Nanobody substitutions against a bacterial ATP-dependent nuclease, subunit A

The starting design was a 123-residue nanobody set against the strands and adjoining loops of a bacterial ATP-dependent nuclease, subunit A, or possibly one domain of it. Every structure and outcome here is an in silico prediction, computed rather than measured. Numbering runs sequentially along each chain, without antibody conventions.

Target sequence: MRGILDGYLLYKDRIVLFDYKTDRYDDPSQLIDRYRGQLALYGEALSRAYSIENIEKYLILLGKDEVQVVKV

Starting nanobody: QVQLVESGGGLVQAGGSLRLSCTASGRPKNVELDAWFRQAPGKERDRVSAILIENGITWYHDSVKGRFTISRDNAKNTVYLQMNSLKPEDTAVYYCAAYAPIGNSGVLRVAYWGQGTQVTVSS

A model of the two together, with the target as the first chain:
Amino acid sequence: MRGILDGYLLYKDRIVLFDYKTDRYDDPSQLIDRYRGQLALYGEALSRAYSIENIEKYLILLGKDEVQVVKV
Amino acid sequence: QVQLVESGGGLVQAGGSLRLSCTASGRPKNVELDAWFRQAPGKERDRVSAILIENGITWYHDSVKGRFTISRDNAKNTVYLQMNSLKPEDTAVYYCAAYAPIGNSGVLRVAYWGQGTQVTVSS
């Protein structure tokens, strides 16, 4: 697996973890299912590094005309 | 009625900086994401940066990452694009855009466009 996390936002008592995808899918639920596990693993690592338990996770699907924001 | 008004464009030498602003007149409804697009002559209009209003998540096209910074002042309904280390290939008309949901699926499309502001970077 060769994904690189796009980033995170560090707040006082929460971390907002996010990743962007530009892949085209007929059904975005398959994309969401594919990447949910990756985001969970990165979230655990960040939580440990910063000692912050509240991790919000977002997958952002960037289409040419449309954008979908998914909280996972 | 909502109008997006860009300002801050102009002529600048390569290596220089500009800061674009986009202010909404009125109250945009259901806007969840602000973006900057650009269109160079003979090219398609491309999204260069975006910011989610709720949580501040940002995105940058690879061609501008590390040089451009998007930010938002929620109290003023103003979105900014700080453009540093400008190159001649950054020459374009820059548009602000505001995305709103279409239906209940969480899918967003541009609901409001600005009129555009010219940025010209001389070599």

In the binder's CDR2 loop, Ile57 rested on a hydrophobic patch formed by the target's Val16, Phe18, Tyr58 and Ile60, while Trp59 lay against the target's Tyr20 and Leu62. CDR3 followed the target's Glu66 and Val67, with binder Leu108 hydrogen-bonded to Val67, backbone to backbone. From the framework, Glu44 and Arg47 reached the target loop containing Gly63 and Lys64. Each variant was built on, and compared with, the best design so far, called the template.

1. N55S and Y99L were made together. Binder Asn55 had a backbone hydrogen bond to target Tyr11, and binder Tyr99 leaned on target Val67. Predicted binding was essentially unchanged, and the template stayed. Ser55 kept the bond and added contact with target Tyr58, while Leu99 still reached Val67, so both earlier roles seemed to be covered.

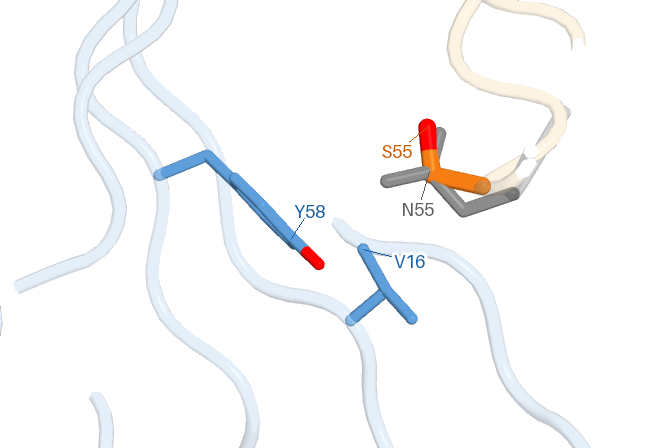
N55S near the target's Val16 and Tyr58, with the old side chain in gray, the new one in orange and target residues in blue. Only one of the repeated predictions is pictured each time, with dashes for its possible hydrogen bonds; some don't hold up in repeat predictions, and the text doesn't count them.

2. V31I lengthened a CDR1 side chain that had no lasting contact with the target. The predicted effect was negligible, and the substitution was not kept. Ile31 also stayed clear of the target, which probably explains the indifference, although a backbone bond appeared between binder Gly106 and target Val69.

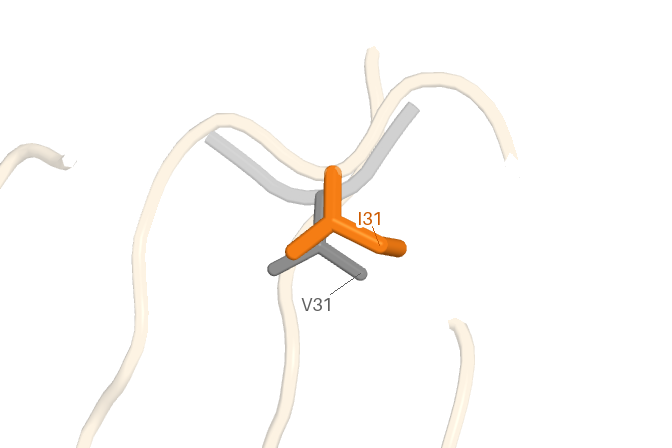
V31I, with no target residue near enough to draw.

3. I57F was paired with Y99L. Binder Ile57 had occupied the patch around target Phe18, and Tyr99 had touched target Val67. The pair was predicted to diminish binding sharply and was discarded. No reliable binding arrangement emerged. Since Y99L had been tolerated in variant 1, suspicion fell on the bulky ring at 57, though it was never tested alone.

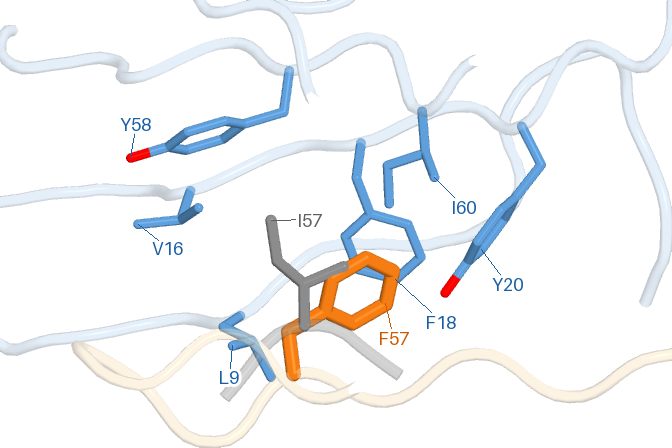
I57F among the target's Leu9, Val16, Phe18, Tyr20, Tyr58 and Ile60.

4. L33F and W59V enlarged one binder side chain and shrank another. Leu33 had only grazed target Val67, whereas Trp59 had covered target Tyr20 and Leu62. This was a far poorer predicted binder, so the template remained. The complex could not be modelled with confidence. Valine may have left too much surface uncovered, or phenylalanine may have crowded the interface.

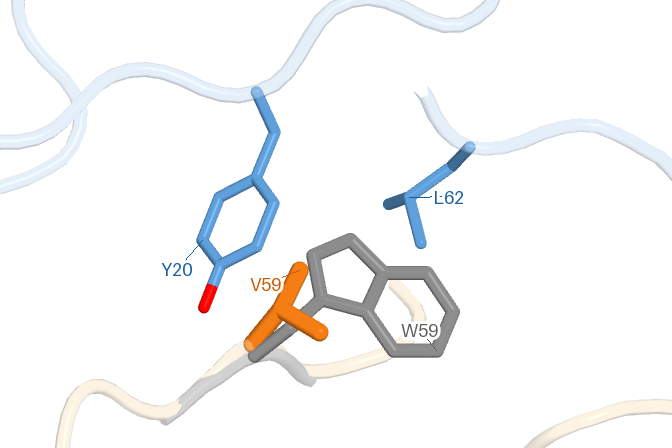
W59V beside the target's Tyr20 and Leu62, with the variant overlaid on the template's pose.

5. L108F changed a CDR3 residue that met target Val67 through both backbone and side chain. Predicted binding stayed about level, and leucine was retained. Phe108 preserved the backbone bond and shifted its side-chain contact to target Val69, apparently trading one hydrophobic neighbor for another.

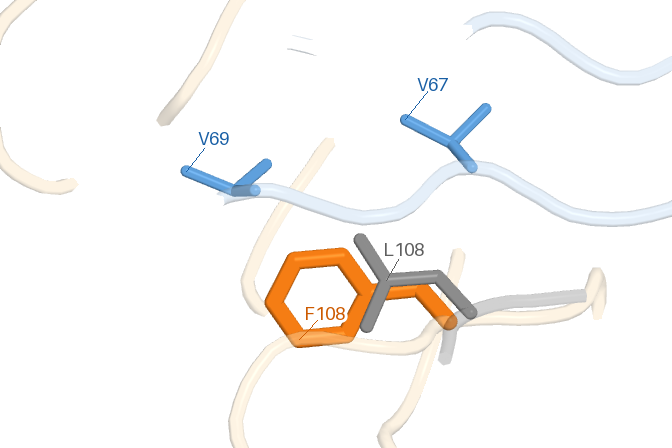
L108F next to the target's Val67 and Val69.

6. Y99F and L108E altered two binder residues that both rested against target Val67. The predicted effect was strongly negative, and neither was adopted. There was no trustworthy pose to inspect. Placing a charged glutamate among the target's valines would plausibly be costly, but this pairing could not establish that.

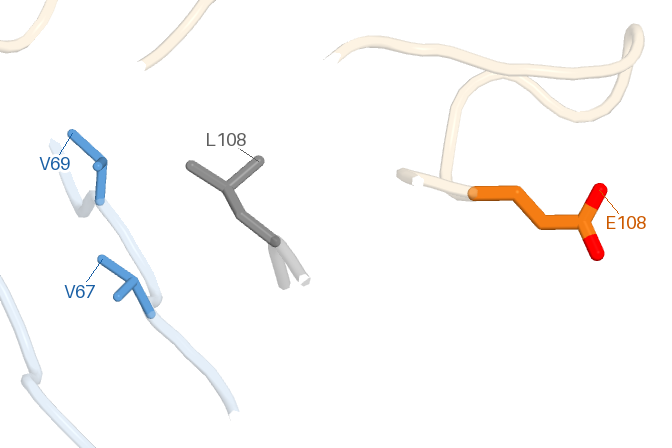
L108E near the target's Val67 and Val69, with the variant superimposed on the template's pose.

7. G106N and L108T came next. Binder Gly106 had skimmed target residues Val67 to Val69, and Leu108 had held Val67. The variant was expected neither to help nor to hurt, leaving the template in place. Asn106 lay against target Gln68, while Thr108 kept the backbone pairing and exchanged hydrophobic contact for a side-chain bond to Val67's backbone. Gains and losses may have cancelled.

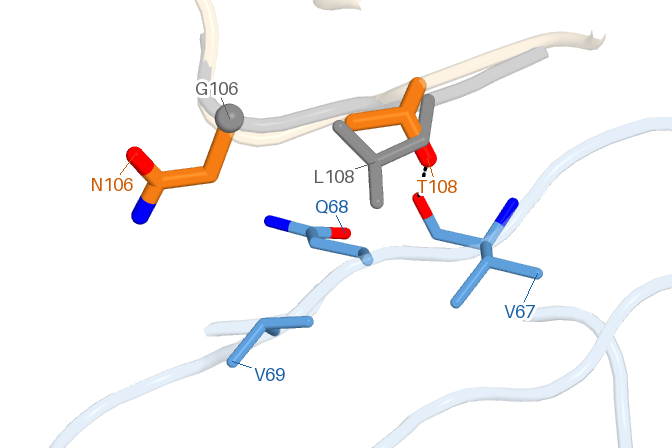
L108T and G106N along the target's Val67, Gln68 and Val69.

8. N55Y was combined with G106S. Binder Asn55 had bonded through its backbone to target Tyr11, and Gly106 had made only glancing contact near target Val69. Predicted binding was stronger, and this variant became the template. Tyr55 spread over the target's Leu9, Val16 and Phe18, with a backbone bond to target Arg2, and Ser106 paired backbones with Val69. Binder Ile57 left target Val16 and Tyr58 for Leu9 and Tyr20. Aromatic cover of the hydrophobic patch and closer strand pairing were both plausible contributors.

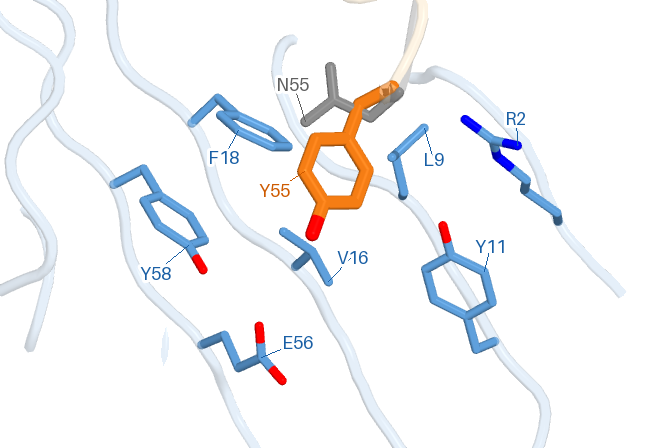
N55Y with the target's Arg2, Leu9, Tyr11, Val16, Phe18, Glu56 and Tyr58, the earlier binder overlaid on the new pose.

9. S106N replaced the serine whose backbone had just paired with target Val69. It was predicted to boost binding and was carried forward. Asn106 kept that pairing, nestled against Val69 and used its side chain to hydrogen-bond to Val69's backbone. Binder Leu52 also gained contact with target Tyr20 and Ile60. The amide probably suited the exposed backbone of this strand. In variant 7, with different residues at 55 and 108, it had met Gln68 instead, so context seemed to matter.

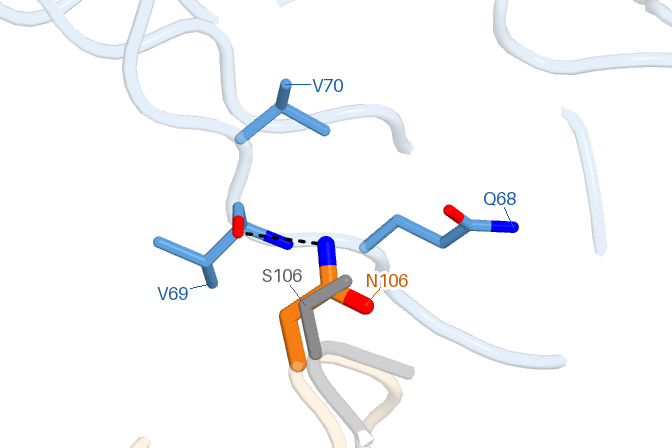
S106N beside the target's Gln68, Val69 and Val70.

10. N106L put a similarly sized hydrocarbon in place of the amide bonded to target Val69. Predicted binding was weaker, so asparagine stayed. Leu106 retained the backbone pairing and still lay against Val69, but could not form the side-chain hydrogen bond. That suggested the polar group mattered more than bulk alone.

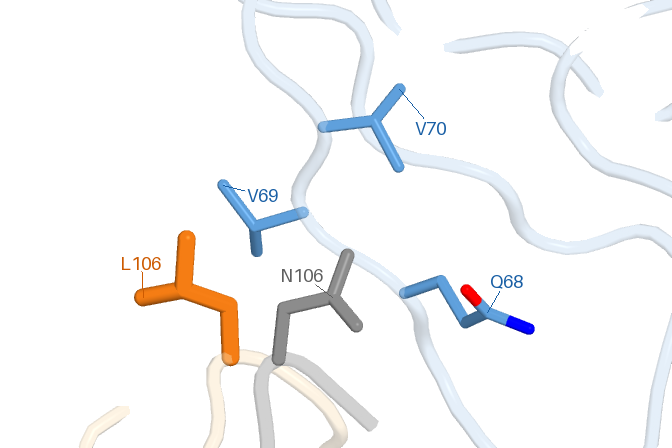
N106L alongside the target's Gln68, Val69 and Val70.

11. L52T and Y99V shortened two binder side chains. Leu52 had contacted the target's Phe18, Tyr20 and Ile60, and Tyr99 its Val67. The pair was expected to hurt and was dropped. Val99 still reached Val67, but Thr52 only brushed Tyr20 and Ile60. The nanobody moved, and its Arg47 lost bonds to the backbone of target Lys64 and Asp65. Reduced hydrophobic filling at 52 was a likely cause, though not an isolated one.

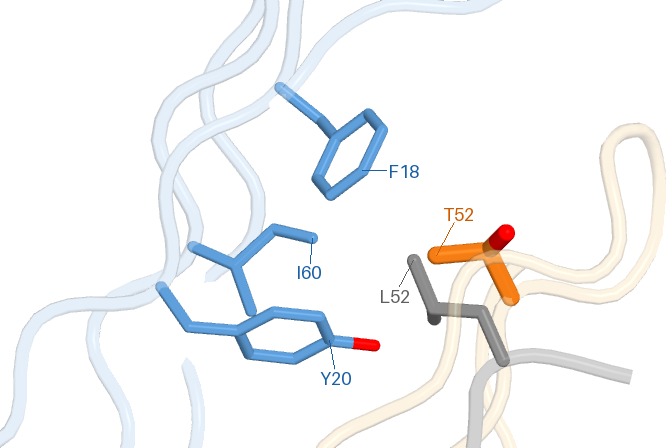
L52T facing the target's Phe18, Tyr20 and Ile60.

12. Y55I was joined with N106L. Binder Tyr55 had covered target Leu9 and Phe18, and Asn106 had gripped target Val69. The result was a poorer predicted binder, and the template was kept. Ile55 sat by target Tyr11 and Tyr58, Leu106 scarcely met the strand, and several contacts of the starting design returned as the nanobody repositioned. The ring at 55 may have helped hold the newer pose, but N106L had already been unfavorable alone.

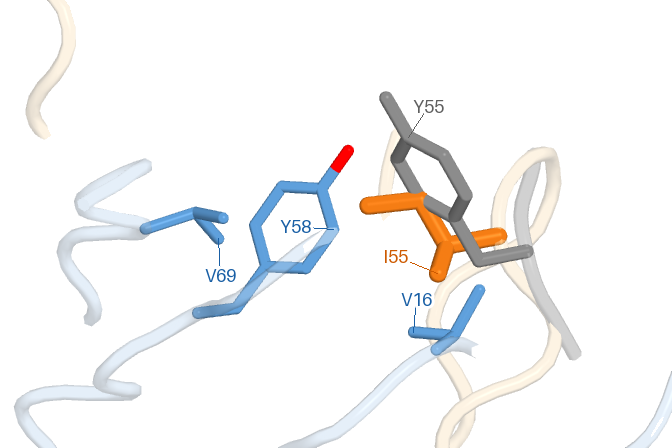
Y55I with the target's Val16, Tyr58 and Val69, the earlier binder superimposed on the new pose.

13. T58L changed a binder residue that now only lightly touched target Asp6 and Tyr20. The predicted effect was negative, and threonine remained. Leu58 did little more than graze Tyr20, while binder Arg47 lost its bonds to target Lys64 and Asp65. The local contacts did not explain this, though threonine's branched shape may have supported the CDR2 strand.

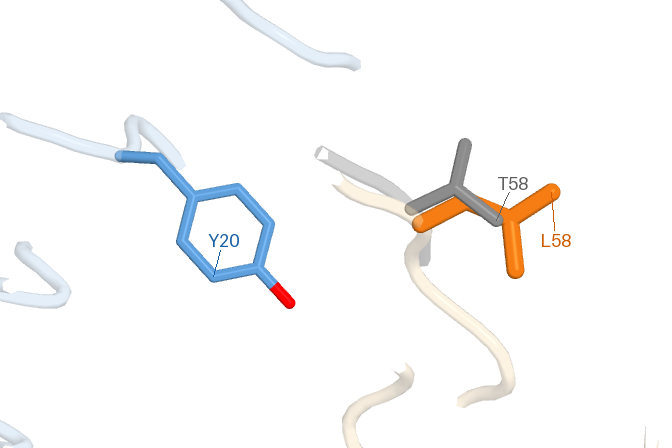
T58L near the target's Tyr20.

14. I57R introduced a long, charged side chain where binder Ile57 had touched the target's Asp6, Gly7 and Phe18 and bonded through its backbone to Tyr20. It was predicted to diminish binding and was set aside. Arg57 kept the Phe18 and Tyr20 contacts but formed no salt bridge with Asp6. A large cation without a partner probably fitted poorly here.

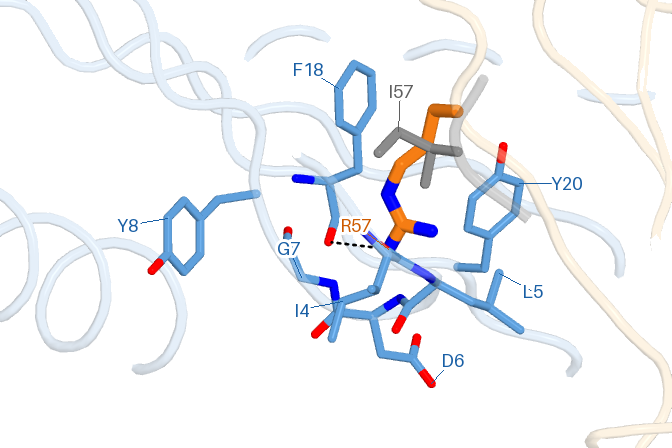
I57R amid the target's Ile4 to Tyr8, Phe18 and Tyr20.

15. Y99F, this time alone, removed the hydroxyl from the binder ring resting on target Val67. Predicted binding hardly moved, and tyrosine was kept. Phe99 made the same contact, so the hydroxyl appeared dispensable. This also pointed toward L108E as the trouble in variant 6, although the template had since changed.

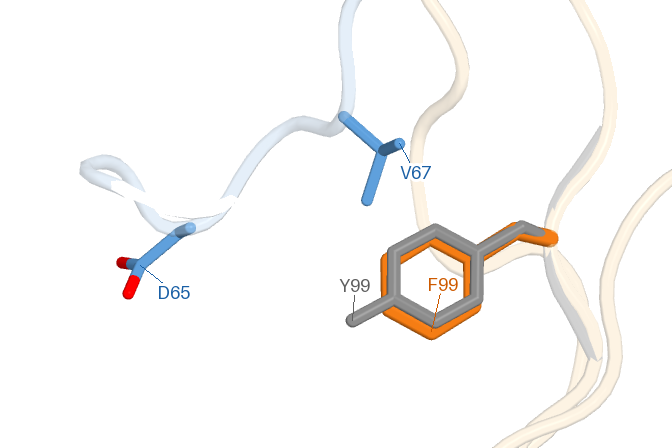
Y99F beside the target's Asp65 and Val67.

16. A50Q enlarged a small binder residue that had just reached target Tyr20. It was expected to hurt, and alanine stayed. Gln50 made only faint contact with the target's Tyr20, Ile60, Leu62 and Val67. The nanobody was displaced, and its Arg47 lost bonds to the backbone of target Leu62, Lys64 and Asp65. A longer polar side chain may have wedged into this largely hydrophobic space.

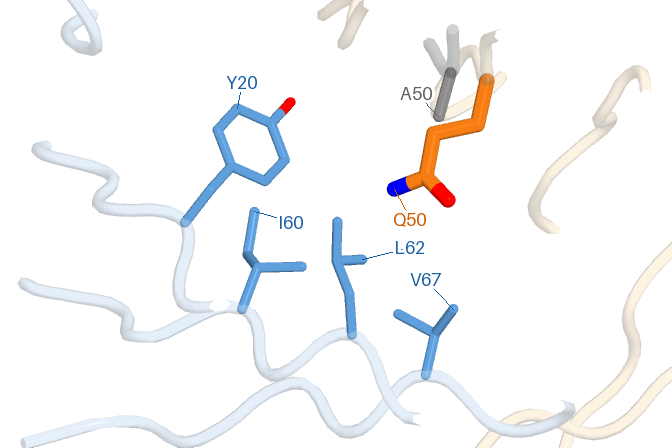
A50Q among the target's Tyr20, Ile60, Leu62 and Val67.

17. I57S put a small polar residue in place of the binder isoleucine that contacted target Asp6, Gly7, Phe18 and Tyr20. This was a better predicted binder and became the template. Ser57 kept the Phe18 contact and the backbone bond to Tyr20, and added a side-chain hydrogen bond to Tyr20. Like Arg57, it gave up Asp6 and Gly7, so its small size and well-placed hydroxyl were the likely difference.

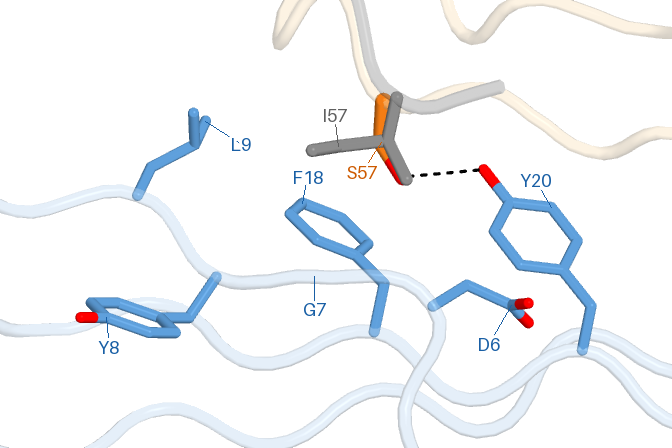
I57S with the target's Asp6 to Leu9, Phe18 and Tyr20.

18. D34V removed a charge from a CDR1 position with no persistent target contact. Predicted binding was much the same, and the substitution was not adopted. Val34 likewise made no regular contact, which probably left it little influence on the interface.

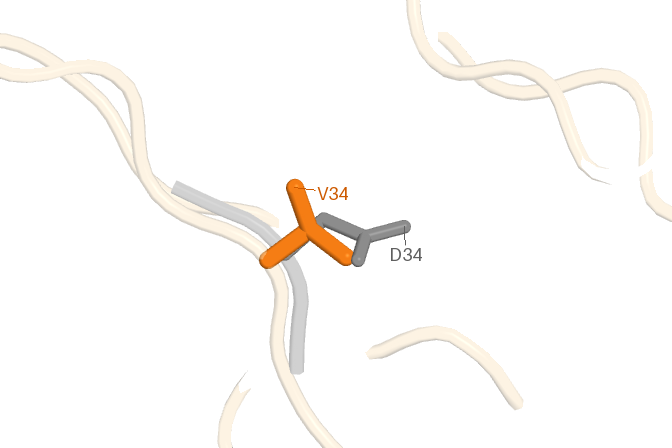
D34V, with no target residue close enough to show.

The best design overall was variant 17, which differed from the start by N55Y, I57S and G106N. Its interface was modelled with confidence, and its predicted binding was far stronger than that of the starting nanobody.

Final nanobody: QVQLVESGGGLVQAGGSLRLSCTASGRPKNVELDAWFRQAPGKERDRVSAILIEYGSTWYHDSVKGRFTISRDNAKNTVYLQMNSLKPEDTAVYYCAAYAPIGNSNVLRVAYWGQGTQVTVSS

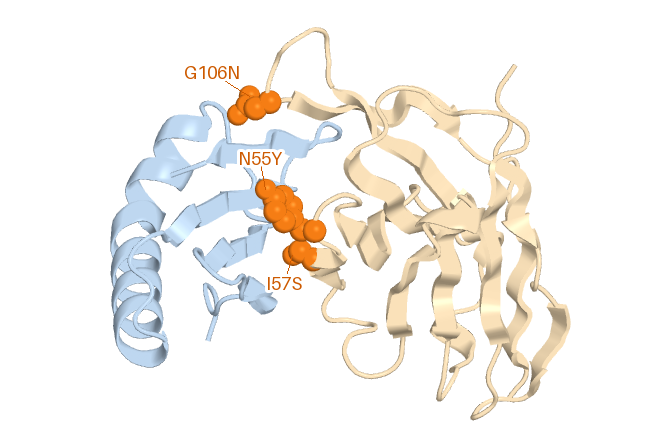
The final complex, with the target in pale blue, the binder in pale orange and the side chains that differ from the start as orange spheres.

On the CDR2 side, the predictions favored hydrophobic cover with a precisely placed polar group. Binder Tyr55 covered the target's Leu9, Val16 and Phe18, Leu52 met its Phe18 and Ile60, and Trp59 lay over its Tyr20, Thr22 and Leu62. Support for these large side chains came only from paired substitutions. With Tyr55 present, position 57 did best as a small serine able to hydrogen-bond to target Tyr20.

On the CDR3 side, they favored backbone pairing with the target's Val67 and Val69, reinforced by the amide of binder Asn106. Positions 99 and 108 suited uncharged side chains against those valines, with some freedom of shape, while binder Val107 lay against target Glu66 and Gln68. Framework Arg47 held the backbone of the target's Leu62, Lys64 and Asp65, and several poorer predicted binders loosened that hold.

The predictions argued against arginine at binder position 57 and against leucine at 58 or 106, and favored keeping position 50 small rather than placing glutamine there. Less certainly, they disfavored phenylalanine at 57, a negative charge at 108, and shrinking 52, 55 or 59. The substitutions tried at 31 and 34, which made no steady contact, offered no predicted gain.